# Covering a hydrophobic helical surface with a minibinder

A surface built from tryptophan, phenylalanine, leucine, methionine and proline offers few hydrogen bonds to guide a partner into place. A binder must recognize it largely by shape, burying nonpolar groups without stranding polar ones away from water. Such a site is modelled here on a nuclear transport factor 2 family protein from a Deltaproteobacteria bacterium.

Target: MTTTAVQSPPDAARFVERFADGWAGPHPERLLDLLHPDVRLIQPIFPPTLGRAAAEARLFRPLFRFMPDMRLAVVRWSAAGDAVFIEWTATATVGGRPLRWSGVDRFLLVEGRATERVSWFDGVPLFLAMLSRPACWPAFWRSGVARMMLSPRDRRPANM

Starting binder: MKKFFKKKNKGKTLKEQEKDFLKSKHKFFNEFIDSQGYSPDLSKFLKEKLDKIIKKELKKADS

Modelled complex:
């Protein structure tokens, strides 16, 4: 028996198109619409985010206040059963200077909406870039991003 | 950095405000590094980078 990634069922291809569209603006409302109300978001830097309402308030809103021009572009994608893997490149402006990175998101879909998203990228270069640009620190604080990075309740490792 | 602080802030000069901000953020970044579950070597490396940057910014605040 050979394990093979299942090529794009119609739901997967449509999801990737919506993902690309949402990140091209960016269009935060369209990105939120990709998510099931009970979604689990797991990513480097931030504690896990549980629920679409929390994703809006505690992740997307602070993040887009700090980096309003943050965009992801799809490089390639693949589907395997209910999982969709999207490789992407990201750009944003931090402290008046460009910042670029890349990663992979795996989404688990139910009826075209994500119930889980795990993001893999190296958060260390992003942290170092932010540290090396102290002029951005007041904006970083005003955005609310810092508060979400060190939630008093979620100081444990993010894989819960 | 200095342009983000108000000229008049009761009880503190612009220099004092900047130094207080830097000390507060130094503490935050140490806590963040500790929260990430990094290896001891990586944590040490990041904290050393942080210490250098804070020291440099404190020197600028004294100028």
């Amino acid at each position: 028996m050979t394990t093979t990634a299942v090529q794009s069922p119609p739901d997967a291809a449509r999801f990737v198109e919506r993902f690309a569209d949402g990140w091209a603006g960016p269009h935060p409302e369209r990105l939120l619409d990709l998510l099931h109300p009970d979604v689990r978001l797991i990513q480097p830097i931030f504690p896990p985010t549980l629920g679409r309402a929390a994703a809006e308030a505690r992740l997307f809103r602070p993040l887009f206040r700090f980096m309003p021009d943050m965009r992801l572009a799809v490089v390639r994608w693949s589907a395997a059963g209910d999982a969709v893997f999207i490789e992407w490149t990201a750009t944003a402006t931090v402290g008046g200077r460009p910042l670029r990175w890349s990663g992979v998101d795996r989404f688990l879909l139910v009826e075209g909406r994500a119930t889980e998203r795990v993001s893999w990228f190296d958060g260390v270069p992003l942290f170092l870039a932010m540290l090396s640009r102290p002029a951005c620190w007041p904006a970083f604080w005003r955005s609310g991003v810092a508060r979400m990075m060190l939630s008093p309740r979620d100081r444990r490792p993010a894989n819960m | 950095m200095k342009k983000f602080f108000k000229k008049k802030n009761k009880g503190k000069t612009l220099k004092e405000q900047e130094k207080d901000f830097l000390k507060s953020k130094h503490k935050f970044f140490n806590e963040f590094i500790d929260s990430q579950g990094y290896s001891p070597d990586l944590s040490k490396f990041l904290k050393e980078k942080l210490d250098k940057i804070i020291k440099k910014e404190l020197k600028k605040a004294d100028s």

All structures and binding changes are computed predictions, not measurements.

The 63-residue binder presents two helices to the site. Every replacement is in the binder, while Ile45 and all residues numbered above 120 belong to the target. Each design is made from the current lead, initially the starting binder, and its replacements are carried forward only if predicted binding improves.

## Lys2Phe/Ser35Arg

Lys2, in the N-terminal loop, has no steady partner, and Ser35 on the first helix grazes Leu150. The variant is predicted to bind worse. Arg35 packs against Leu150 and hydrogen-bonds to the backbone of Leu150 and Ser151, while Phe2 stays free and Met1 loses Pro138. These contacts do not readily explain the decline.

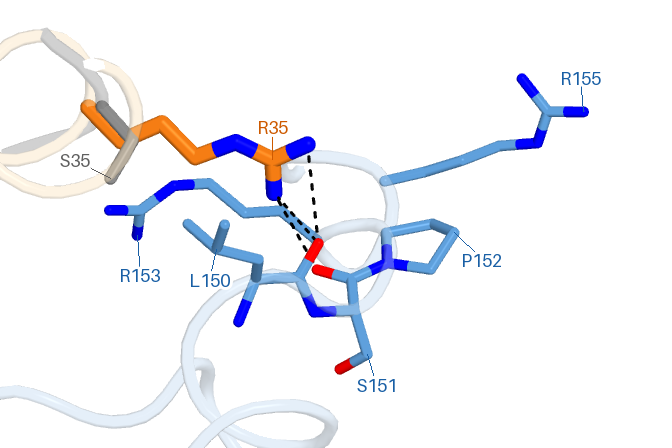
Ser35Arg near Leu150 and Ser151, with the old side chain gray, the new one orange and target residues blue. Each close-up shows one of several predicted models, with close polar atoms joined by dashes; the discussion ignores those that don't recur across predictions.

## Phe28Trp/Gln36Glu/Glu57Asp

On the first helix, Phe28 lies against Trp141, Ala146 and Leu150, and Gln36 hydrogen-bonds to the target's Ile45 backbone. Glu57, on the second, meets Pro134. Following the replacements, modelled binding is severely impaired. The binder cannot be placed reliably, so crowding by the larger indole is only a conjecture.

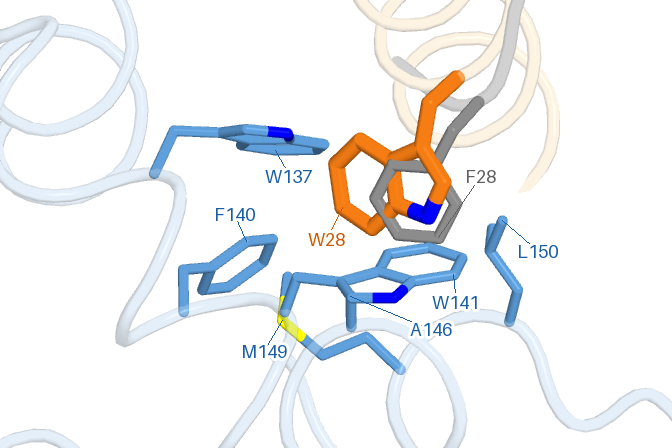
Phe28Trp with target Trp141, Ala146 and Leu150.

## Lys2Phe/Lys49Leu

Lys2 is unengaged, and Lys49 on the second helix just reaches Leu128. Predicted affinity falls relative to the current lead. Phe2 brushes Pro138 and Leu49 brushes Leu128 and Leu131, but Phe29 loses Met130 and Leu42 loses Val124. Glancing contacts may not repay the lost packing.

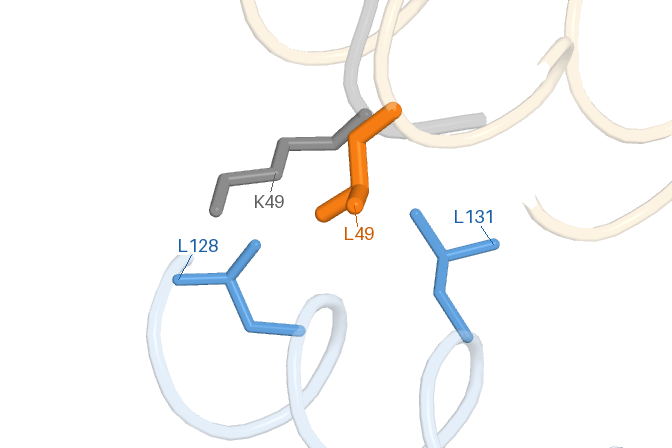
Lys49Leu beside target Leu128 and Leu131.

## Phe21Val/Phe32Ile/Glu57Met

On the first helix, Phe21 covers Trp137 and Pro138, and Phe32 meets target Ile45, Phe127 and Met149. Glu57 touches Pro134. The computed outcome is strongly negative for binding. Ile32 trades Ile45 for Phe140 and Leu150, and Met57 adds Trp137, but Val21, Met1 and Phe4 disengage. Uncovering Pro138 plausibly contributes.

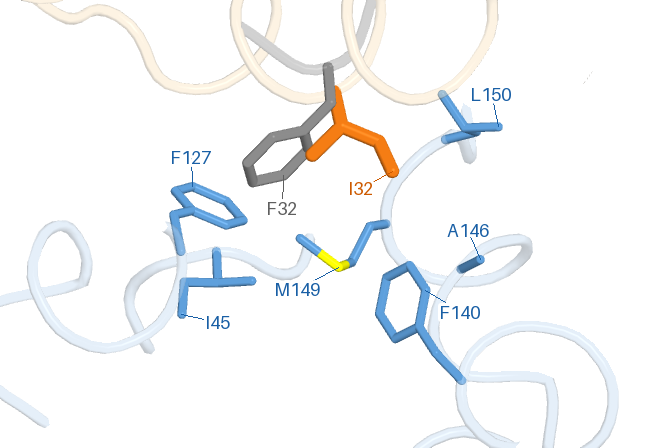
Phe32Ile among target Ile45, Phe127, Phe140 and Met149.

## Phe28Tyr/Tyr38Glu/Leu46Phe

Phe28 adjoins Trp141, Tyr38 in the connecting loop covers Val124, and Leu46 on the second helix meets Phe127 and Leu128. This variant is predicted to bind far worse. Tyr28 hydrogen-bonds to the Ala146 backbone and exchanges Trp141 for Phe140. Phe46 reaches Val124, which Glu38 and Leu42 leave. A carboxylate is probably poor cover for that valine.

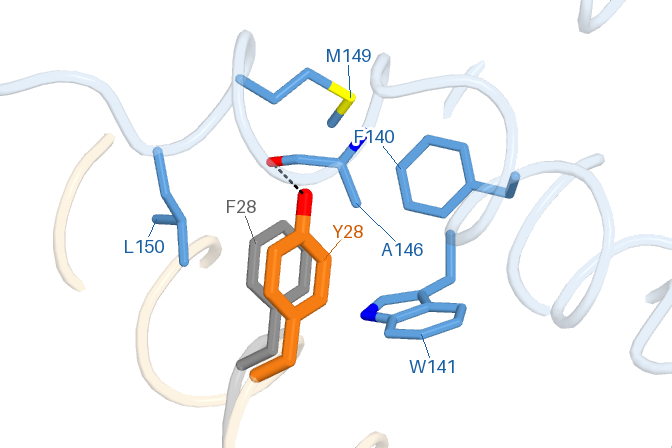
Phe28Tyr with target Phe140, Trp141 and Ala146.

## Glu31Asp/Leu42Phe

Glu31 on the first helix skims Leu150, and Leu42 on the second rests on Val124. After replacement, the complex shows impaired predicted binding. Both positions keep their partners, while Phe29 loses Met130, suggesting that the larger ring adds little and the fit shifts.

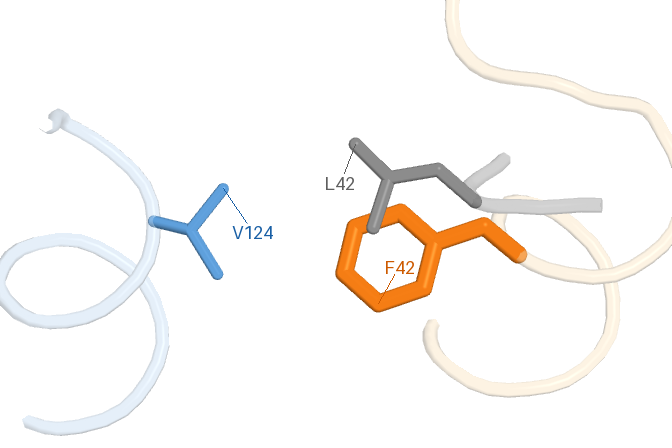
Leu42Phe beside target Val124.

## Phe4His/Phe28Asn

Phe4, in the N-terminal loop, touches Pro138, and Phe28 spans Trp141, Ala146 and Leu150. Expected affinity drops sharply. His4 and Met1 disengage, and Asn28 loses Ala146. Smaller, more polar side chains probably cover these nonpolar patches poorly.

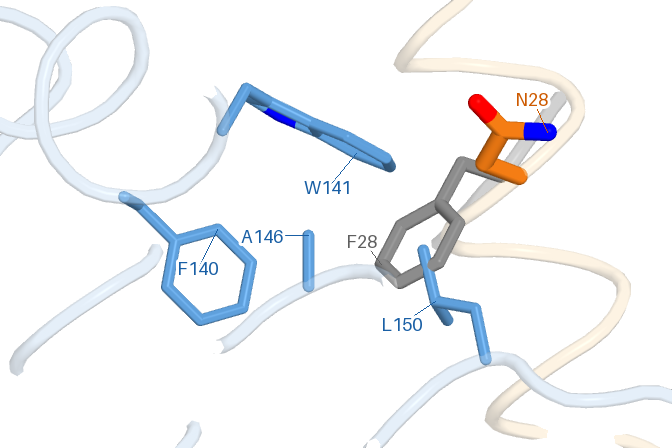
Phe28Asn with target Trp141, Ala146 and Leu150.

## Phe29His/Glu31Gly/Lys49Trp

Phe29 projects from the first helix among Phe127, Met130, Leu131, Trp137 and Trp141, whereas Glu31 and Lys49 only graze Leu150 and Leu128, respectively. Against the current lead, the computed result is strongly unfavorable. No dependable arrangement emerges. Burying a polar imidazole, loosening the helix with glycine or adding tryptophan's bulk could each contribute.

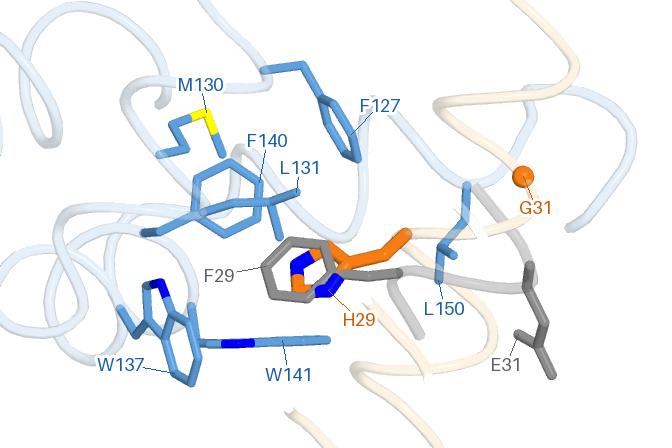
Phe29His/Glu31Gly with target Phe127, Met130, Trp137 and Leu150.

## Phe21Tyr/Phe29Leu/Phe32Leu

Phe21 covers Trp137 and Pro138, while Phe29 and Phe32 share Phe127. The design is predicted to bind worse. Tyr21 retains only light contact, Leu29 loses Phe127, and Leu32 shifts from target Ile45 toward Phe140 and Leu150. Met1 and Phe4 also release the prolines. These losses may outweigh new packing elsewhere, but no single replacement can be blamed.

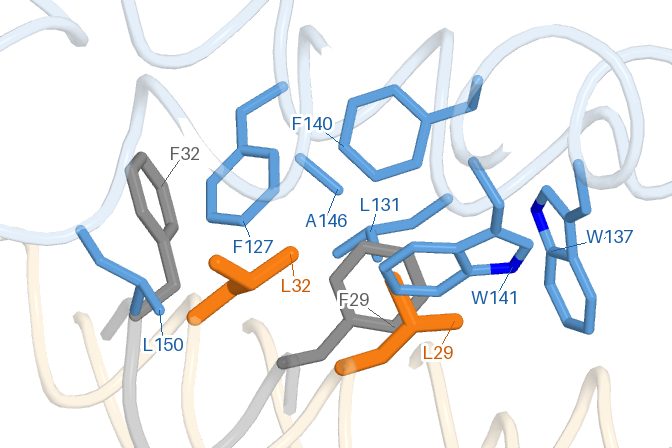
Phe29Leu/Phe32Leu among target Phe127, Leu131, Phe140 and Leu150.

## Ile54Val/Glu57His

Late in the second helix, Ile54 meets Trp137 and Glu57 meets Pro134. With both replaced, modelled binding is greatly impaired. His57 keeps Pro134, but Val54 scarcely reaches Trp137 and Ile53 loses it. Thinner packing around this indole is a possible cause.

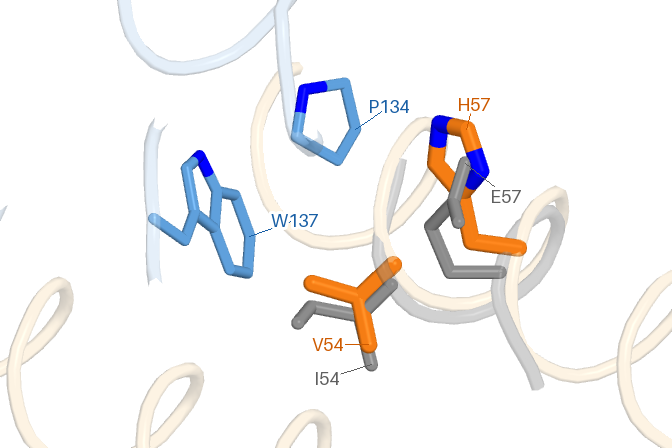
Ile54Val/Glu57His beside target Pro134 and Trp137.

## Phe4Tyr/Leu50Tyr

Phe4 rests on Pro138, and Leu50 of the second helix on Leu131. Predicted affinity decreases steeply. Tyr50 keeps Leu131, but Tyr4 has no stable partner and Phe21 loses Trp137 and Pro138. Accommodating the added bulk and hydroxyls may displace the binder.

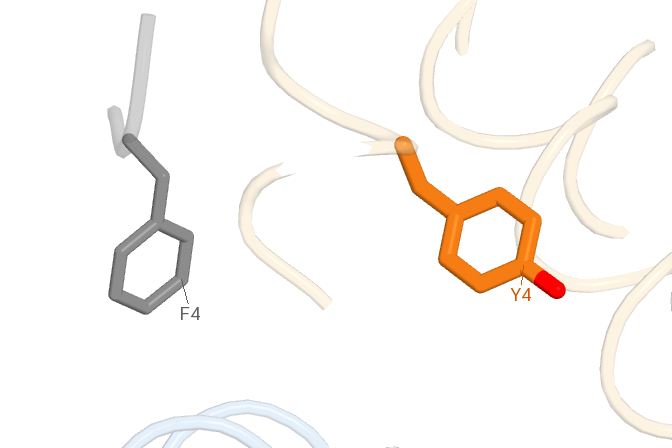
Phe4Tyr, with the old binder laid onto the new pose and no target residue close enough to draw.

## Leu22Ile/Ile33Ala/Glu57Gln

On the first helix, Leu22 touches Trp137 and Ile33 touches Phe127, while Glu57 on the second meets Pro134. The computed effect on binding is strongly negative. Gln57 retains its partner, but Ile22 and Ala33 lose theirs. Altered branching and a shortened side chain probably leave the target's rings less covered.

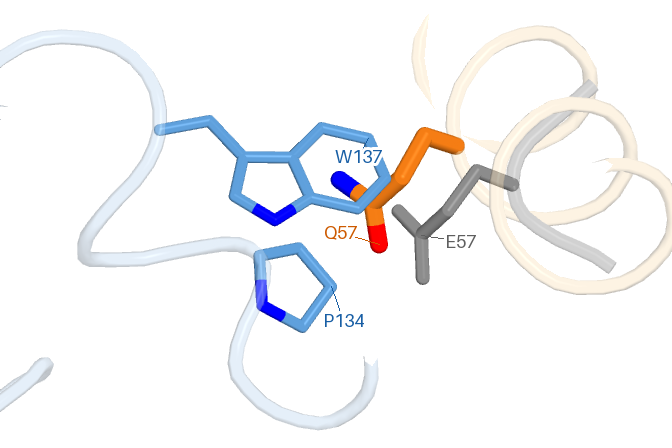
Glu57Gln beside target Pro134 and Trp137.

## Phe29Lys/Glu31Arg

Phe29 occupies the hydrophobic center around Met130, with Glu31 at the margin by Leu150. This variant is expected to bind far worse. Its placement is uncertain, but the cost of removing water from a charged Lys29 offers a likely explanation.

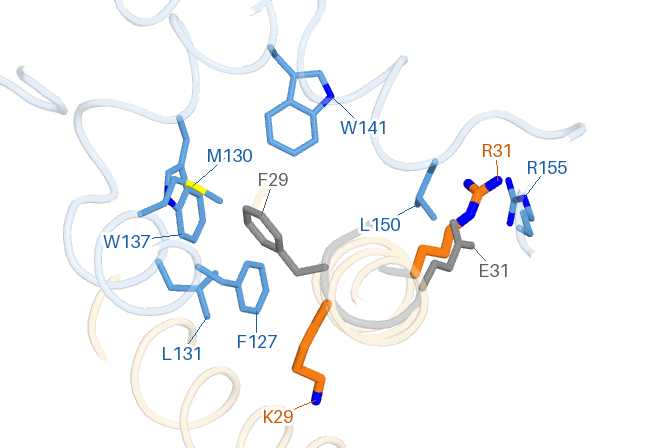
Phe29Lys/Glu31Arg laid onto the earlier design's pose, with target Phe127, Met130, Trp137 and Leu150.

## Glu31Asp/Gln36Asn/Leu46Ile

Glu31 grazes Leu150, Gln36 bonds to the target's Ile45 backbone, and Leu46 contacts Phe127 and Leu128. Following replacement, predicted binding is impaired. Ile46 keeps its partners, Asp31 disengages, and Asn36 merely brushes Arg153 and Arg155. Phe32 also leaves Ile45, so a looser hold on that target loop may matter.

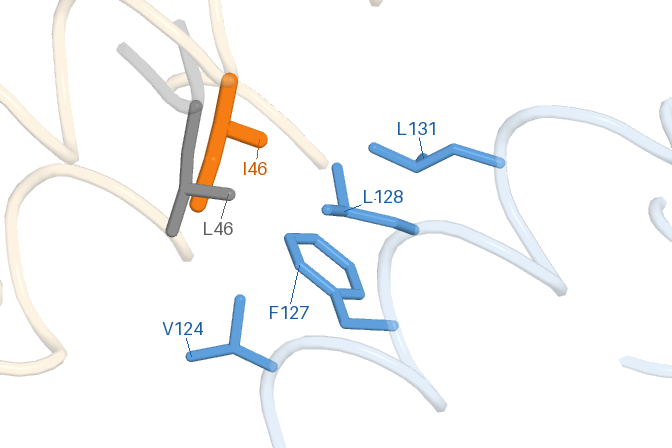
Leu46Ile with target Phe127 and Leu128.

## Phe21Met/Lys25Gln/Ile53Met

Phe21, Lys25 on the first helix and Ile53 on the second surround Trp137, also touching Pro138, Trp141 and Leu131, respectively. Modelled affinity declines. Gln25 keeps the tryptophans, Met21 holds only Trp141, and Met53 exchanges Leu131 for Pro134. Met1 and Phe4 detach, again suggesting a cost to exposing Pro138.

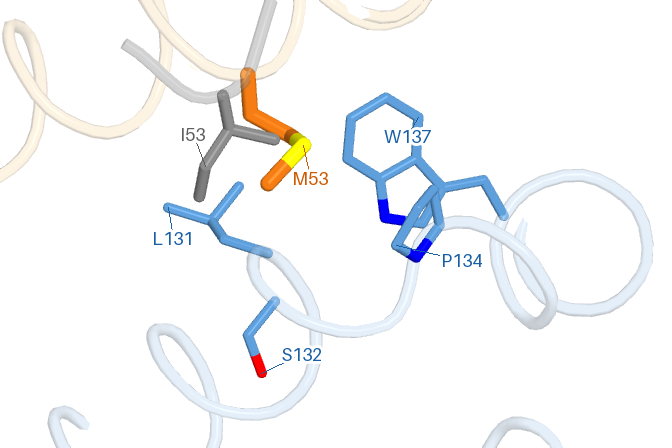
Ile53Met among target Leu131, Pro134 and Trp137.

## Lys2Phe/Ser24Glu/Lys25Phe

Lys2 and the first helix's Ser24 lack steady partners, while Lys25 lies along Trp137 and Trp141. The computed outcome is positive for binding, and this design becomes the current lead. Phe25 keeps both tryptophans and adds Phe140, which Phe28 now also reaches, although some packing elsewhere is lost. Glu24 grazes Trp141 and Phe2 remains free. A ring plausibly suits this aromatic cluster better than lysine does, though its contribution is not isolated.

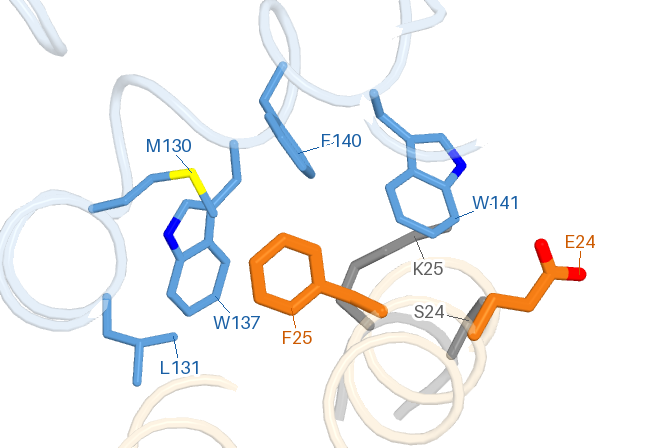
Ser24Glu/Lys25Phe with target Trp137, Phe140 and Trp141.

## Leu46Met/Leu50Phe

In the new lead, Leu46 meets Phe127 and Leu128, and Leu50 meets Leu131. The variant is predicted to bind worse. Phe50 adds Trp137, but Met46 trades Phe127 for Val124, and Ile33 also loses Phe127. Gains elsewhere apparently fail to offset reduced packing on that ring.

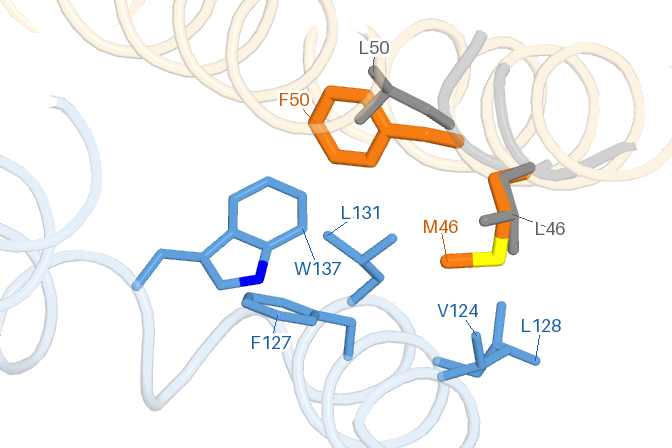
Leu46Met/Leu50Phe with target Val124, Phe127, Leu131 and Trp137.

## Phe21Arg/Ile33Tyr/Leu42Asn

Phe21 now lies against Trp137 and Trp141, Ile33 touches Phe127, and Leu42 skims Val124. After these replacements, modelled binding is severely impaired. No trustworthy geometry is available, though added charge and polarity probably suit this oily surface poorly.

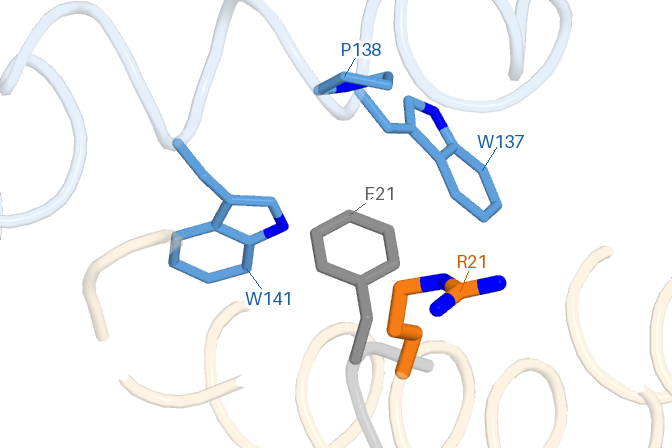
Phe21Arg with target Trp137, Pro138 and Trp141.

## Phe29Leu/Ile53Lys

In the current lead, Phe29 contacts Phe127, Met130 and Phe140, and Ile53 contacts Leu131 and Trp137. Predicted affinity increases, and both replacements are kept. Leu29 packs only against Met130, while Lys53 retains the old partners and adds Ser132 and Pro134. Lysine's methylene chain may lie along the surface with its charge in water. Leucine keeps position 29 nonpolar and may fit well beside Phe25, but the two effects cannot be separated.

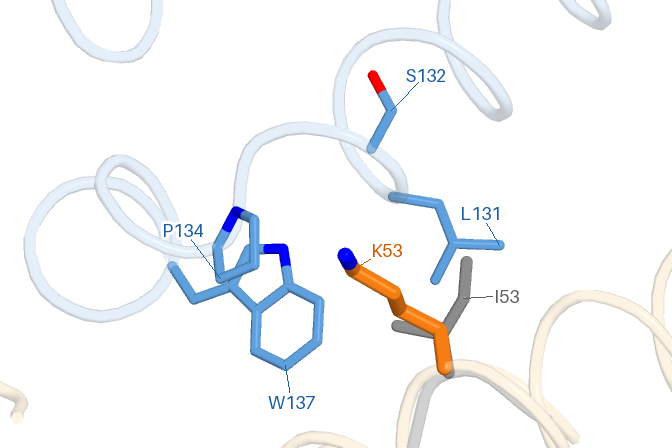
Ile53Lys with target Leu131, Ser132, Pro134 and Trp137.

## Lys2Phe/Ser24Glu/Lys25Phe/Phe29Leu/Ile53Lys

These five replacements together give the best design overall, with a confidently modelled interface and better predicted binding than the start. In this complex, Phe2 also settles against Trp137 and Pro138.

Final binder: MFKFFKKKNKGKTLKEQEKDFLKEFHKFLNEFIDSQGYSPDLSKFLKEKLDKKIKKELKKADS

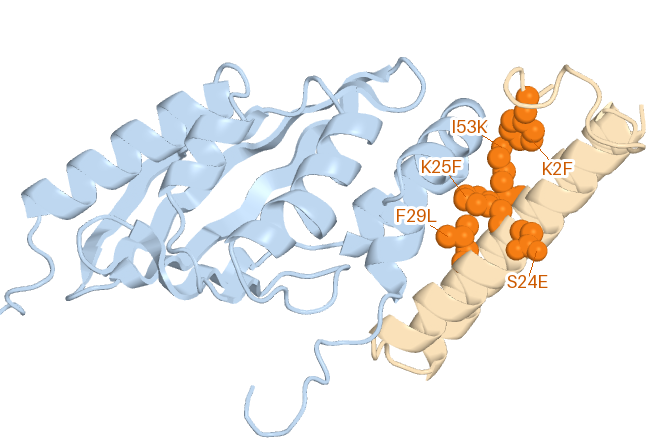
The whole final complex, with the target pale blue, the binder pale orange and side chains that differ from the start as orange spheres.

## What the target asks of a binder

The predictions favor a largely aromatic face on the first helix: Phe21, Phe25 and Phe28 against the cluster of Trp137, Phe140 and Trp141, and Phe32 against target Ile45, Phe127 and Met149. Aliphatic Leu22, Leu29 and Ile33 complete that face. On the second helix, they favor leucines at 46 and 50 over Phe127, Leu128 and Leu131, with Ile54 against Trp137. Long charged side chains are accommodated at 53 and 57, near Pro134, and loop aromatics cover Pro138 and Val124.

Designs fare worse in the predictions when they put polar groups at 21, 28 or 29, shorten the side chains at 33 or 54, or introduce rings at 42, 46 or 50. Because replacements always come in combination, these preferences remain inferences, and context matters: Lys2Phe and Phe29Leu each appear in both improved and impaired designs. Overall, the predictions favor well-fitted nonpolar cover across the site over extra hydrophobic bulk or an added hydrogen bond.